Tuning a minibinder against a Bacteroides terminase small subunit

The starting design is a 91-residue minibinder that lays its second and third helices against the terminase small subunit from Bacteroides, or what may be one domain of it. Every structure and outcome here comes from computer prediction, with nothing measured at the bench.

Target sequence: MAKLSVKQENFCNYYLECGNASEAYRRAYSCSNMKDESINRKAVELLNNGNIATRVRELQEEQKKQI

Starting design: SAEKEIEKLIDKRSKEIVKKAKNENEAEDLEMDTAMEIVNMLGKKYVYERAKKKGKGKLSKEELEDKLDALFHKVERKLKKRVKKILKELQ

This is the structural model for those sequences.
């Protein structure tokens, strides 16, 4: 299992809840002096991170088992 | 000046990040959070001081937002670079 930070783990969970990477990023991180474009870019960078992508897939599989 | 204050905080906070972070991912979160804190405290002062030195009048709201966003990324990059340098020196 990748050793994500607390905020990275939160990002993954928020992303599963809302399906929107930028919104997940806003919930996980403080973005008060960032433009929307910069938030979007950071959110995409997190989703393209291999450890993050793997964690999202793991959580999706866990969610399917609980149904 | 705000510029000097920011550079001092970058130096001080990078050392704290190295001590506090348990891994590289946590260090990246701390770098981002710290950059935002520095910009929240000193960002407007820095932006207005630079505008005054360049002889510019008032900044529009959009110009201020652009410059604060740019400063945030600059501070984050400097923090990341300094943290990496400290870790290399500890090797």
């Amino acid at each position: 299992m990748a050793k994500l930070s607390v905020k990275q783990e939160n990002f993954c969970n928020y992303y599963l809840e809302c399906g929107n990477a930028s919104e997940a990023y806003r919930r996980a991180y403080s973005c008060s002096n960032m433009k929307d474009e910069s938030i979007n870019r950071k959110a995409v960078e997190l989703l393209n991170n291999g450890n993050i992508a793997t964690r999202v897939r793991e959580l999706q599989e866990e969610q399917k088992k609980q149904i | 000046s705000a510029e000097k204050e920011i550079e001092k905080l970058i130096d001080k906070r990078s050392k704290e990040i190295v001590k506090k972070a348990k891994n590289e991912n946590e260090a990246e979160d701390l770098e981002m959070d710290t950059a935002m804190e520095i910009v929240n405290m000193l960002g407007k002062k820095y932006v207005y001081e630079r505008a005054k030195k360049k002889g510019k009048g008032k900044l529009s709201k959009e110009e201020l937002e652009d410059k604060l966003d740019a400063l945030f990324h600059k501070v984050e990059r400097k923090l990341k670079k300094r943290v990496k340098k400290i870790l290399k020196e500890l090797q």

Along binder helix 2, N25, D29 and D33 meet the target between K3 and Q8, while M32 rests on target Y25 and Y29. Further along, binder M36, V39 and N40 face a target loop, from S30 to M34. Helix 3 brings binder D66, D69, F72, H73 and E76 up to target M34, K35, S38 and K42. Each candidate is made from, and compared with, the working design, meaning the best one so far.

The first candidate combines D29A and E76D. Binder D29 hydrogen bonds to target S5 and Y29 and leans on K7 and Y29, while binder E76 forms a salt bridge with target K42. The result is a large predicted loss, and the binder can no longer be placed reliably. Alanine removes one carboxylate and aspartate shortens the reach of the other, so either could be responsible. Neither is kept.

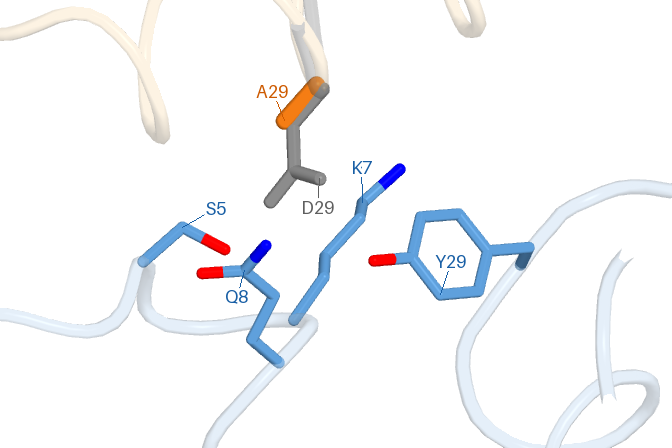
D29A laid onto the earlier pose near target S5, K7, Q8 and Y29, with the old side chain gray, the new one orange and target residues blue. These views use one predicted model apiece and draw its polar contacts as dashes; the discussion ignores those that don't recur across predictions.

Next comes M36E, at a methionine lying along target S30, C31, N33 and M34. Predicted affinity rises, and this becomes the working design. The glutamate stays against target S30 and hydrogen bonds to N33 and to both the side chain and backbone of S32, although binder D29 and M32 lose some packing on the target's tyrosines. The loop is rich in hydrogen bond donors, which plausibly suits a carboxylate.

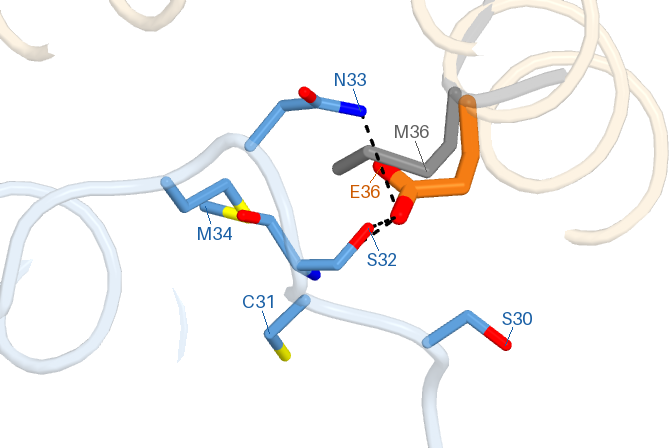
M36E beside the target loop from S30 to M34.

D29A is then tried alone, replacing the aspartate that bonds to target S5 and Y29 and rests against K7. The modelled interface deteriorates sharply, leaving no dependable pose, and the mutation is dropped. Losing this side chain is enough to do the damage even with binder E76 intact, which suggests that it anchors helix 2.

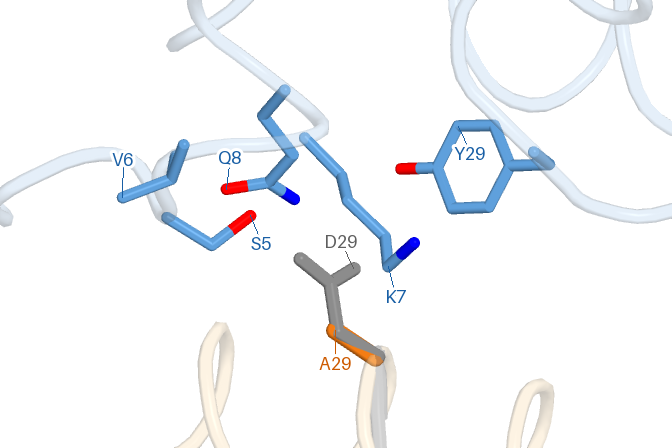
D29A laid onto the earlier pose, with target S5 to Q8 and Y29.

Another candidate pairs N25I with D29F. Binder N25 hydrogen bonds to target Q8 and the K3 backbone, one helical turn from where D29 engages target S5, K7 and Y29. The pair is predicted to weaken binding greatly and is discarded. No trustworthy complex emerges. Neither hydrophobic side chain can supply the old hydrogen bonds, but their separate costs are unknown.

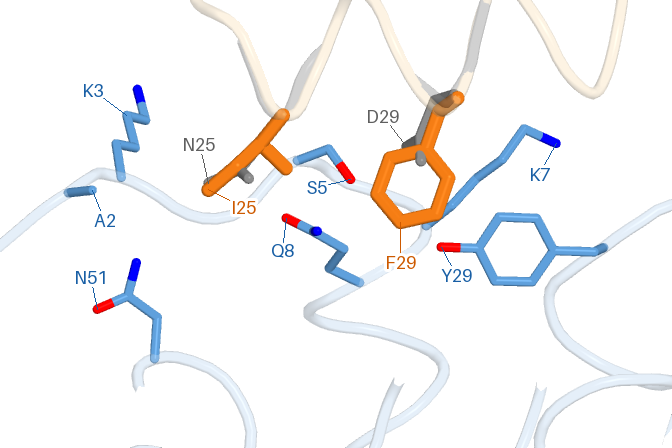
N25I and D29F laid onto the earlier pose, near target K3, S5, K7, Q8 and Y29.

N25S and H73L change that same asparagine, along with a histidine that hydrogen bonds to target S38. Predicted affinity holds level, so the working design stays. Serine preserves the bonds to target K3 and Q8 and nestles against L4 and S5, and binder E28 picks up a bond to target Q8. The leucine only grazes the target. A small polar residue seems adequate at binder position 25, and the histidine's bond appears dispensable or compensated.

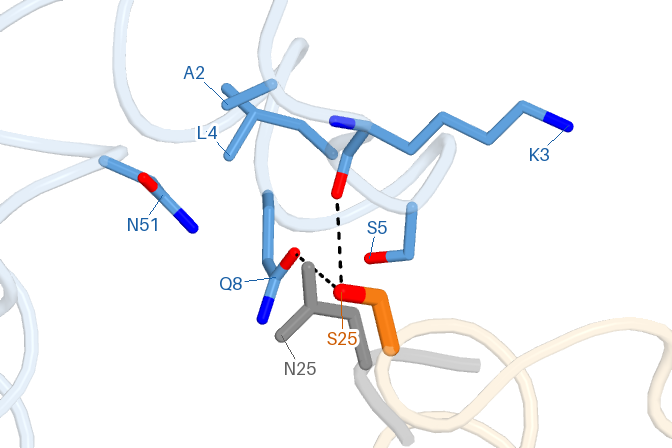
N25S among target K3, L4, S5 and Q8.

E65Q removes the charge from a glutamate that just brushes target K35. Predicted binding is essentially unchanged, and the mutation is left behind. The glutamine does hydrogen bond to the backbone of target N33 and M34, but bonds at the rim of an interface may do little more than replace bonds to water.

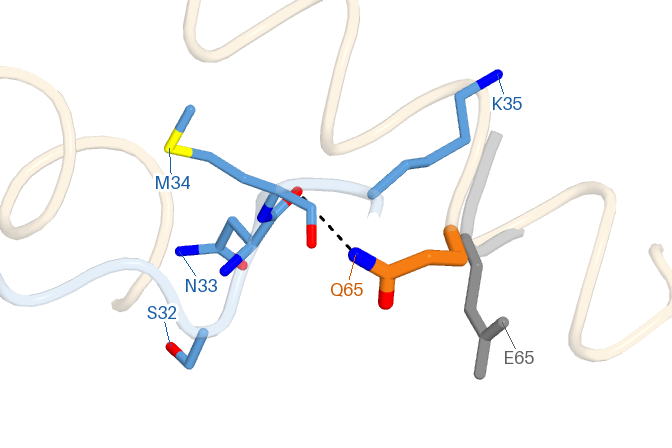
E65Q next to target S32, N33, M34 and K35.

M32Q and H73G arrive together. Binder M32 now makes only glancing contact with target Y25, and binder H73 still bonds to target S38. This candidate brings a predicted gain, and both mutations join the working design. The glutamine hydrogen bonds to target Y25 and lies against Y29, binder E36 adds a bond to target S30, and the glycine has no lasting contact. The new contacts point toward position 32, but the pairing prevents crediting either mutation alone.

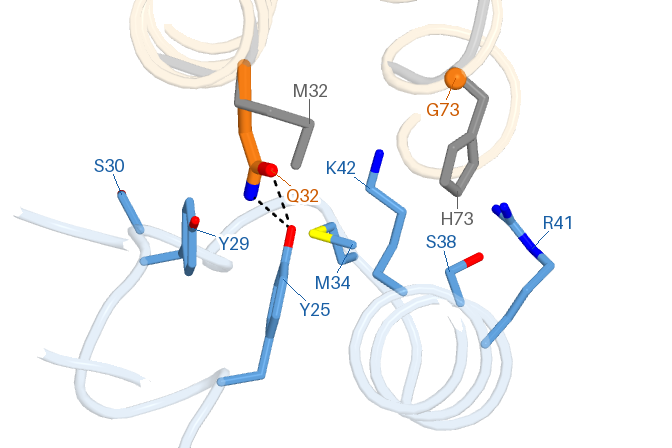
M32Q and H73G with target Y25, Y29, S30, S38 and K42.

E36K reverses the charge of the glutamate bonded to target S30, S32 and N33. Predicted affinity falls, so glutamate stays. The lysine bonds instead to target Y25 and the S30 backbone, abandoning S32 and N33, and binder N40 and D69 also lose bonds to that stretch. A side chain that only donates hydrogen bonds is probably a poor partner for this loop, and positive charge may be unwelcome on a lysine-rich face.

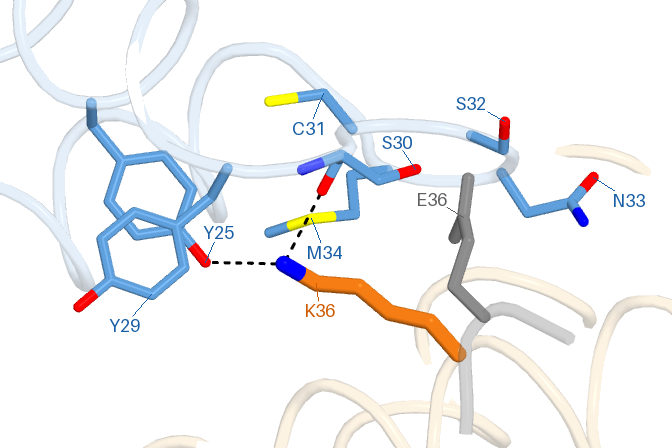
E36K with target Y25 and the loop from Y29 to M34.

With E62L, a glutamate that skims target K35 becomes leucine. The modelled interface is no better or worse, and the mutation is not adopted. Leucine finds no steady partner, so this position is probably too peripheral to matter much.

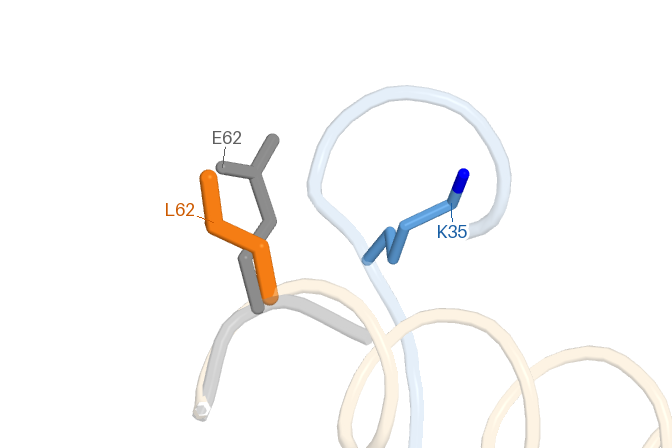
E62L and target K35.

F72Y adds a hydroxyl to the ring that sits on target M34. There is no appreciable predicted change, and phenylalanine is retained. Tyrosine covers the same methionine, suggesting that the ring is the useful part. Binder D29, E36 and N40 shed some hydrogen bonds without evident cost.

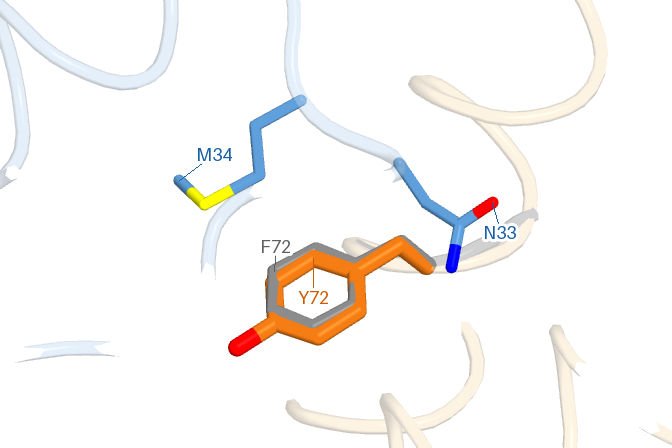
F72Y beside target N33 and M34.

E36M puts the original methionine back in place of the glutamate that bonds to target S30, S32 and N33. Predicted affinity stays about the same, and the working design keeps E36. Methionine spreads over target S30, C31, S32 and M34, while binder L68 settles against target N33. Glutamate's earlier advantage therefore seems to depend on context: with binder Q32 and G73 present, neutral packing serves about as well as hydrogen bonding.

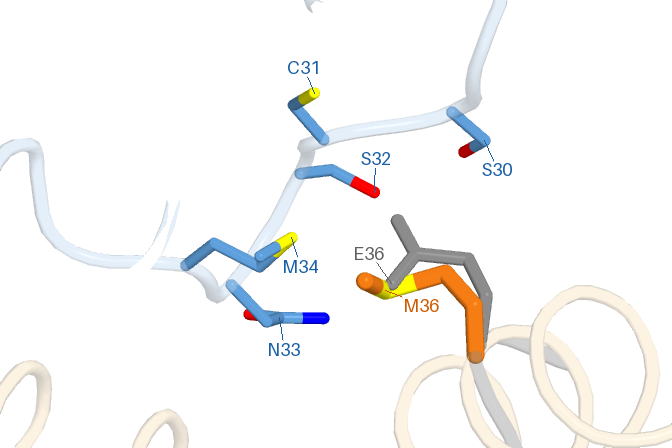
E36M along target S30 to M34.

N40Y replaces an asparagine that hydrogen bonds to target S32 and N33. It is predicted to weaken binding and is set aside. The tyrosine scarcely reaches target N33, and binder E36 and D69 lose bonds to the loop, despite some new contacts earlier in helix 2. The large ring likely cannot reproduce the close polar fit of a short amide.

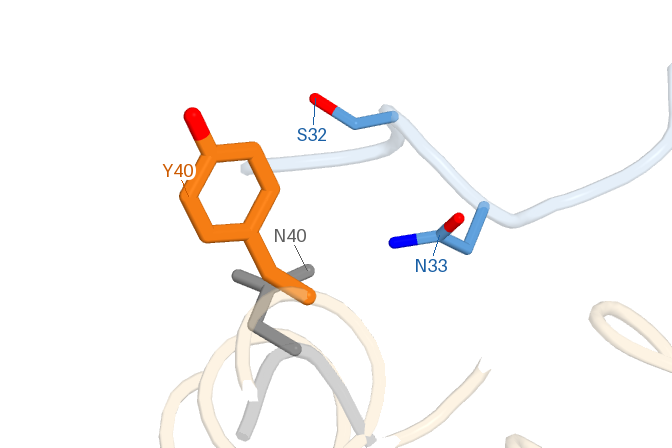
N40Y facing target S32 and N33.

D29Y swaps in a tyrosine for the aspartate that bonds to target S5 and Y29 and presses against S5 and K7. A steep predicted loss follows, with no reliable placement of the binder, and the aspartate stays. Tyrosine can hydrogen bond, yet it fares as alanine did, so the site probably needs the compact shape or negative charge of aspartate, or both.

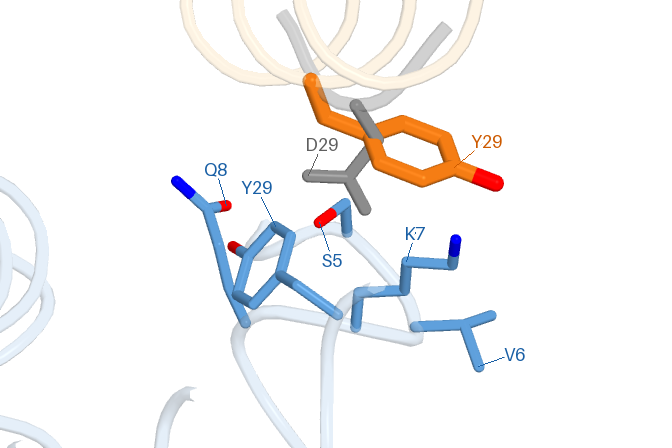
D29Y with target S5 to Q8 and Y29.

N23P alters a binder loop residue that hydrogen bonds to the backbone of target K3. The predicted effect is neutral, and proline is not carried forward. It makes no persistent contact, and the neighbors rearrange: binder N25 and Q32 gain bonds to target L4 and K7, while binder D29 and Q32 lose theirs to the target's tyrosines. These shifts may roughly cancel.

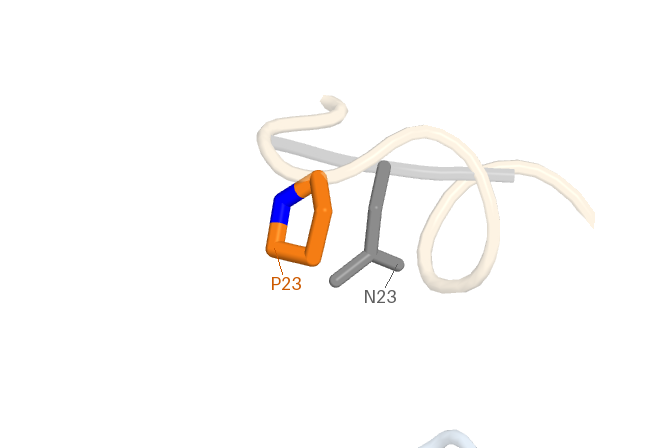
N23P with the old binder laid onto the new pose and no target residue close enough to draw.

E65K and D69N both remove acids from helix 3. Binder E65 lightly touches target K35, whereas D69 rests on that lysine and hydrogen bonds to target S38 and the backbone of N33 and K35. Predicted binding hardly moves, and neither mutation is kept. Asparagine retains the aspartate's bonds and adds contact with target M34, while the new lysine reaches the backbone of target S32 and M34. Geometry may matter more than charge at binder position 69.

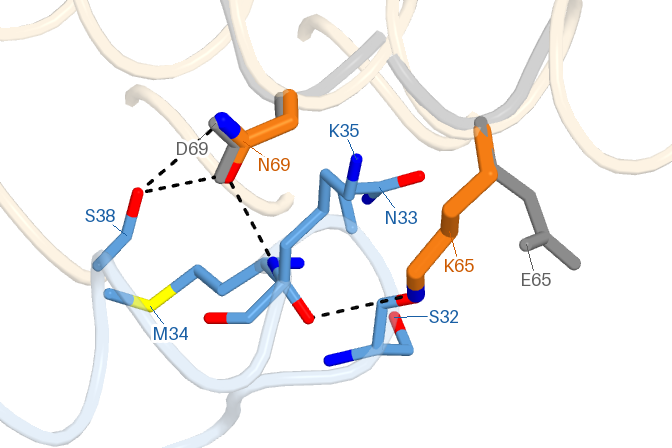
E65K and D69N near target S32 to K35 and S38.

Q32H changes the glutamine that bonds to target Y25 and leans on Y29. The modelled interface improves greatly, and histidine enters the working design. Its ring lies against both target tyrosines and hydrogen bonds to the backbone of target S30. A polar aromatic side chain plausibly suits a spot where rings sit beside exposed backbone. The gain comes even though binder D29 loses its bond to target Y29, and binder N40 its bond to target S32.

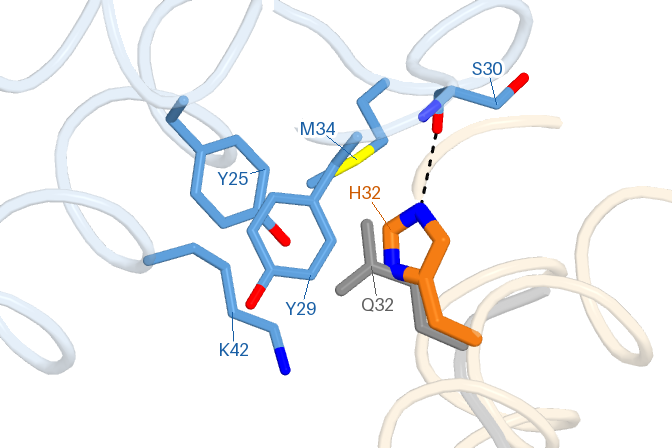
Q32H with target Y25, Y29, S30, M34 and K42.

E36Y and F72P replace the glutamate bonded to target S30, S32 and N33 and the ring covering target M34. Predicted affinity falls a long way, no convincing pose remains, and both are rejected. Proline removes the ring and may distort helix 3, while tyrosine may crowd the target loop, but these effects cannot be separated.

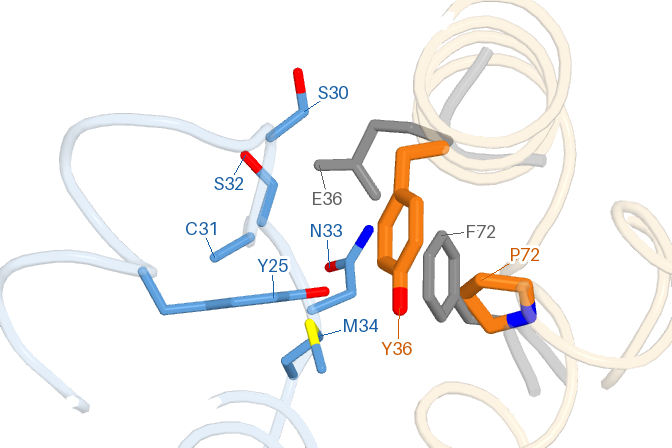
E36Y and F72P laid onto the earlier pose, with target Y25 and S30 to M34.

N40L and E62W replace the asparagine bonded to target N33 and the glutamate at the fringe of target K35. The predicted loss is large, so the working design stands. Leucine only brushes target S32 and N33, tryptophan has no stable contact, and binder E36 loses its bond to target N33. A loosened hold on the loop would echo N40Y, although the tryptophan may contribute and the contacts do not fully explain so large a drop.

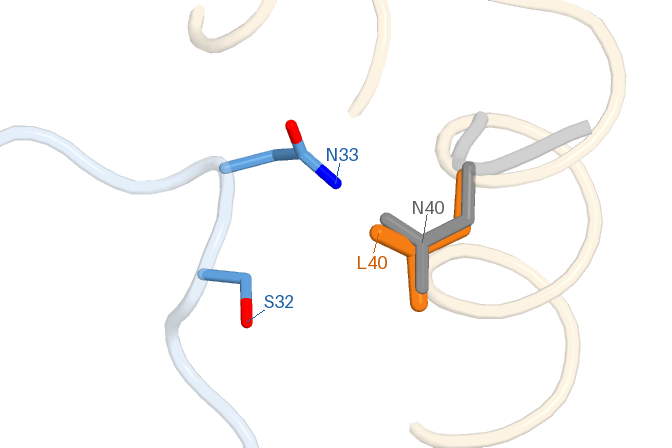
N40L beside target S32 and N33.

The best design overall carries M32H, M36E and H73G. It has a confidently modelled interface and shows a large predicted gain over the start.

Final design: SAEKEIEKLIDKRSKEIVKKAKNENEAEDLEHDTAEEIVNMLGKKYVYERAKKKGKGKLSKEELEDKLDALFGKVERKLKKRVKKILKELQ

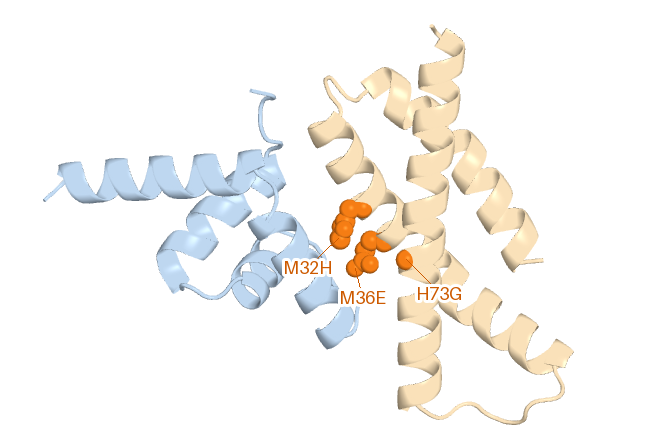
The whole final complex, with the target pale blue, the binder pale orange and side chains that differ from the start as orange spheres.

For this target, the predictions favor a closely fitted, largely polar face on binder helix 2. They call for aspartate at position 29 against target S5 and K7, histidine at 32 against target Y25, Y29 and the S30 backbone, and asparagine at 40 beside target N33. Binder position 36 suits a flexible side chain that follows the target loop, with glutamate ahead of methionine in one setting and level in another. A small polar residue at binder position 25 maintains the bonds to target K3 and Q8.

On helix 3, the favored designs keep aspartate or asparagine at 69 for the target loop's backbone and S38, and an aromatic ring at 72 over target M34. Binder D33, D66 and E76 pair with target K7, K35 and K42, though none of these salt bridges is tested alone. The predictions argue against replacing binder D29, putting lysine at 36 or putting a bulky side chain at 40, and more tentatively against proline at 72. The substitutions tried at rim positions 23, 62 and 65 bring no predicted benefit, even when they add hydrogen bonds.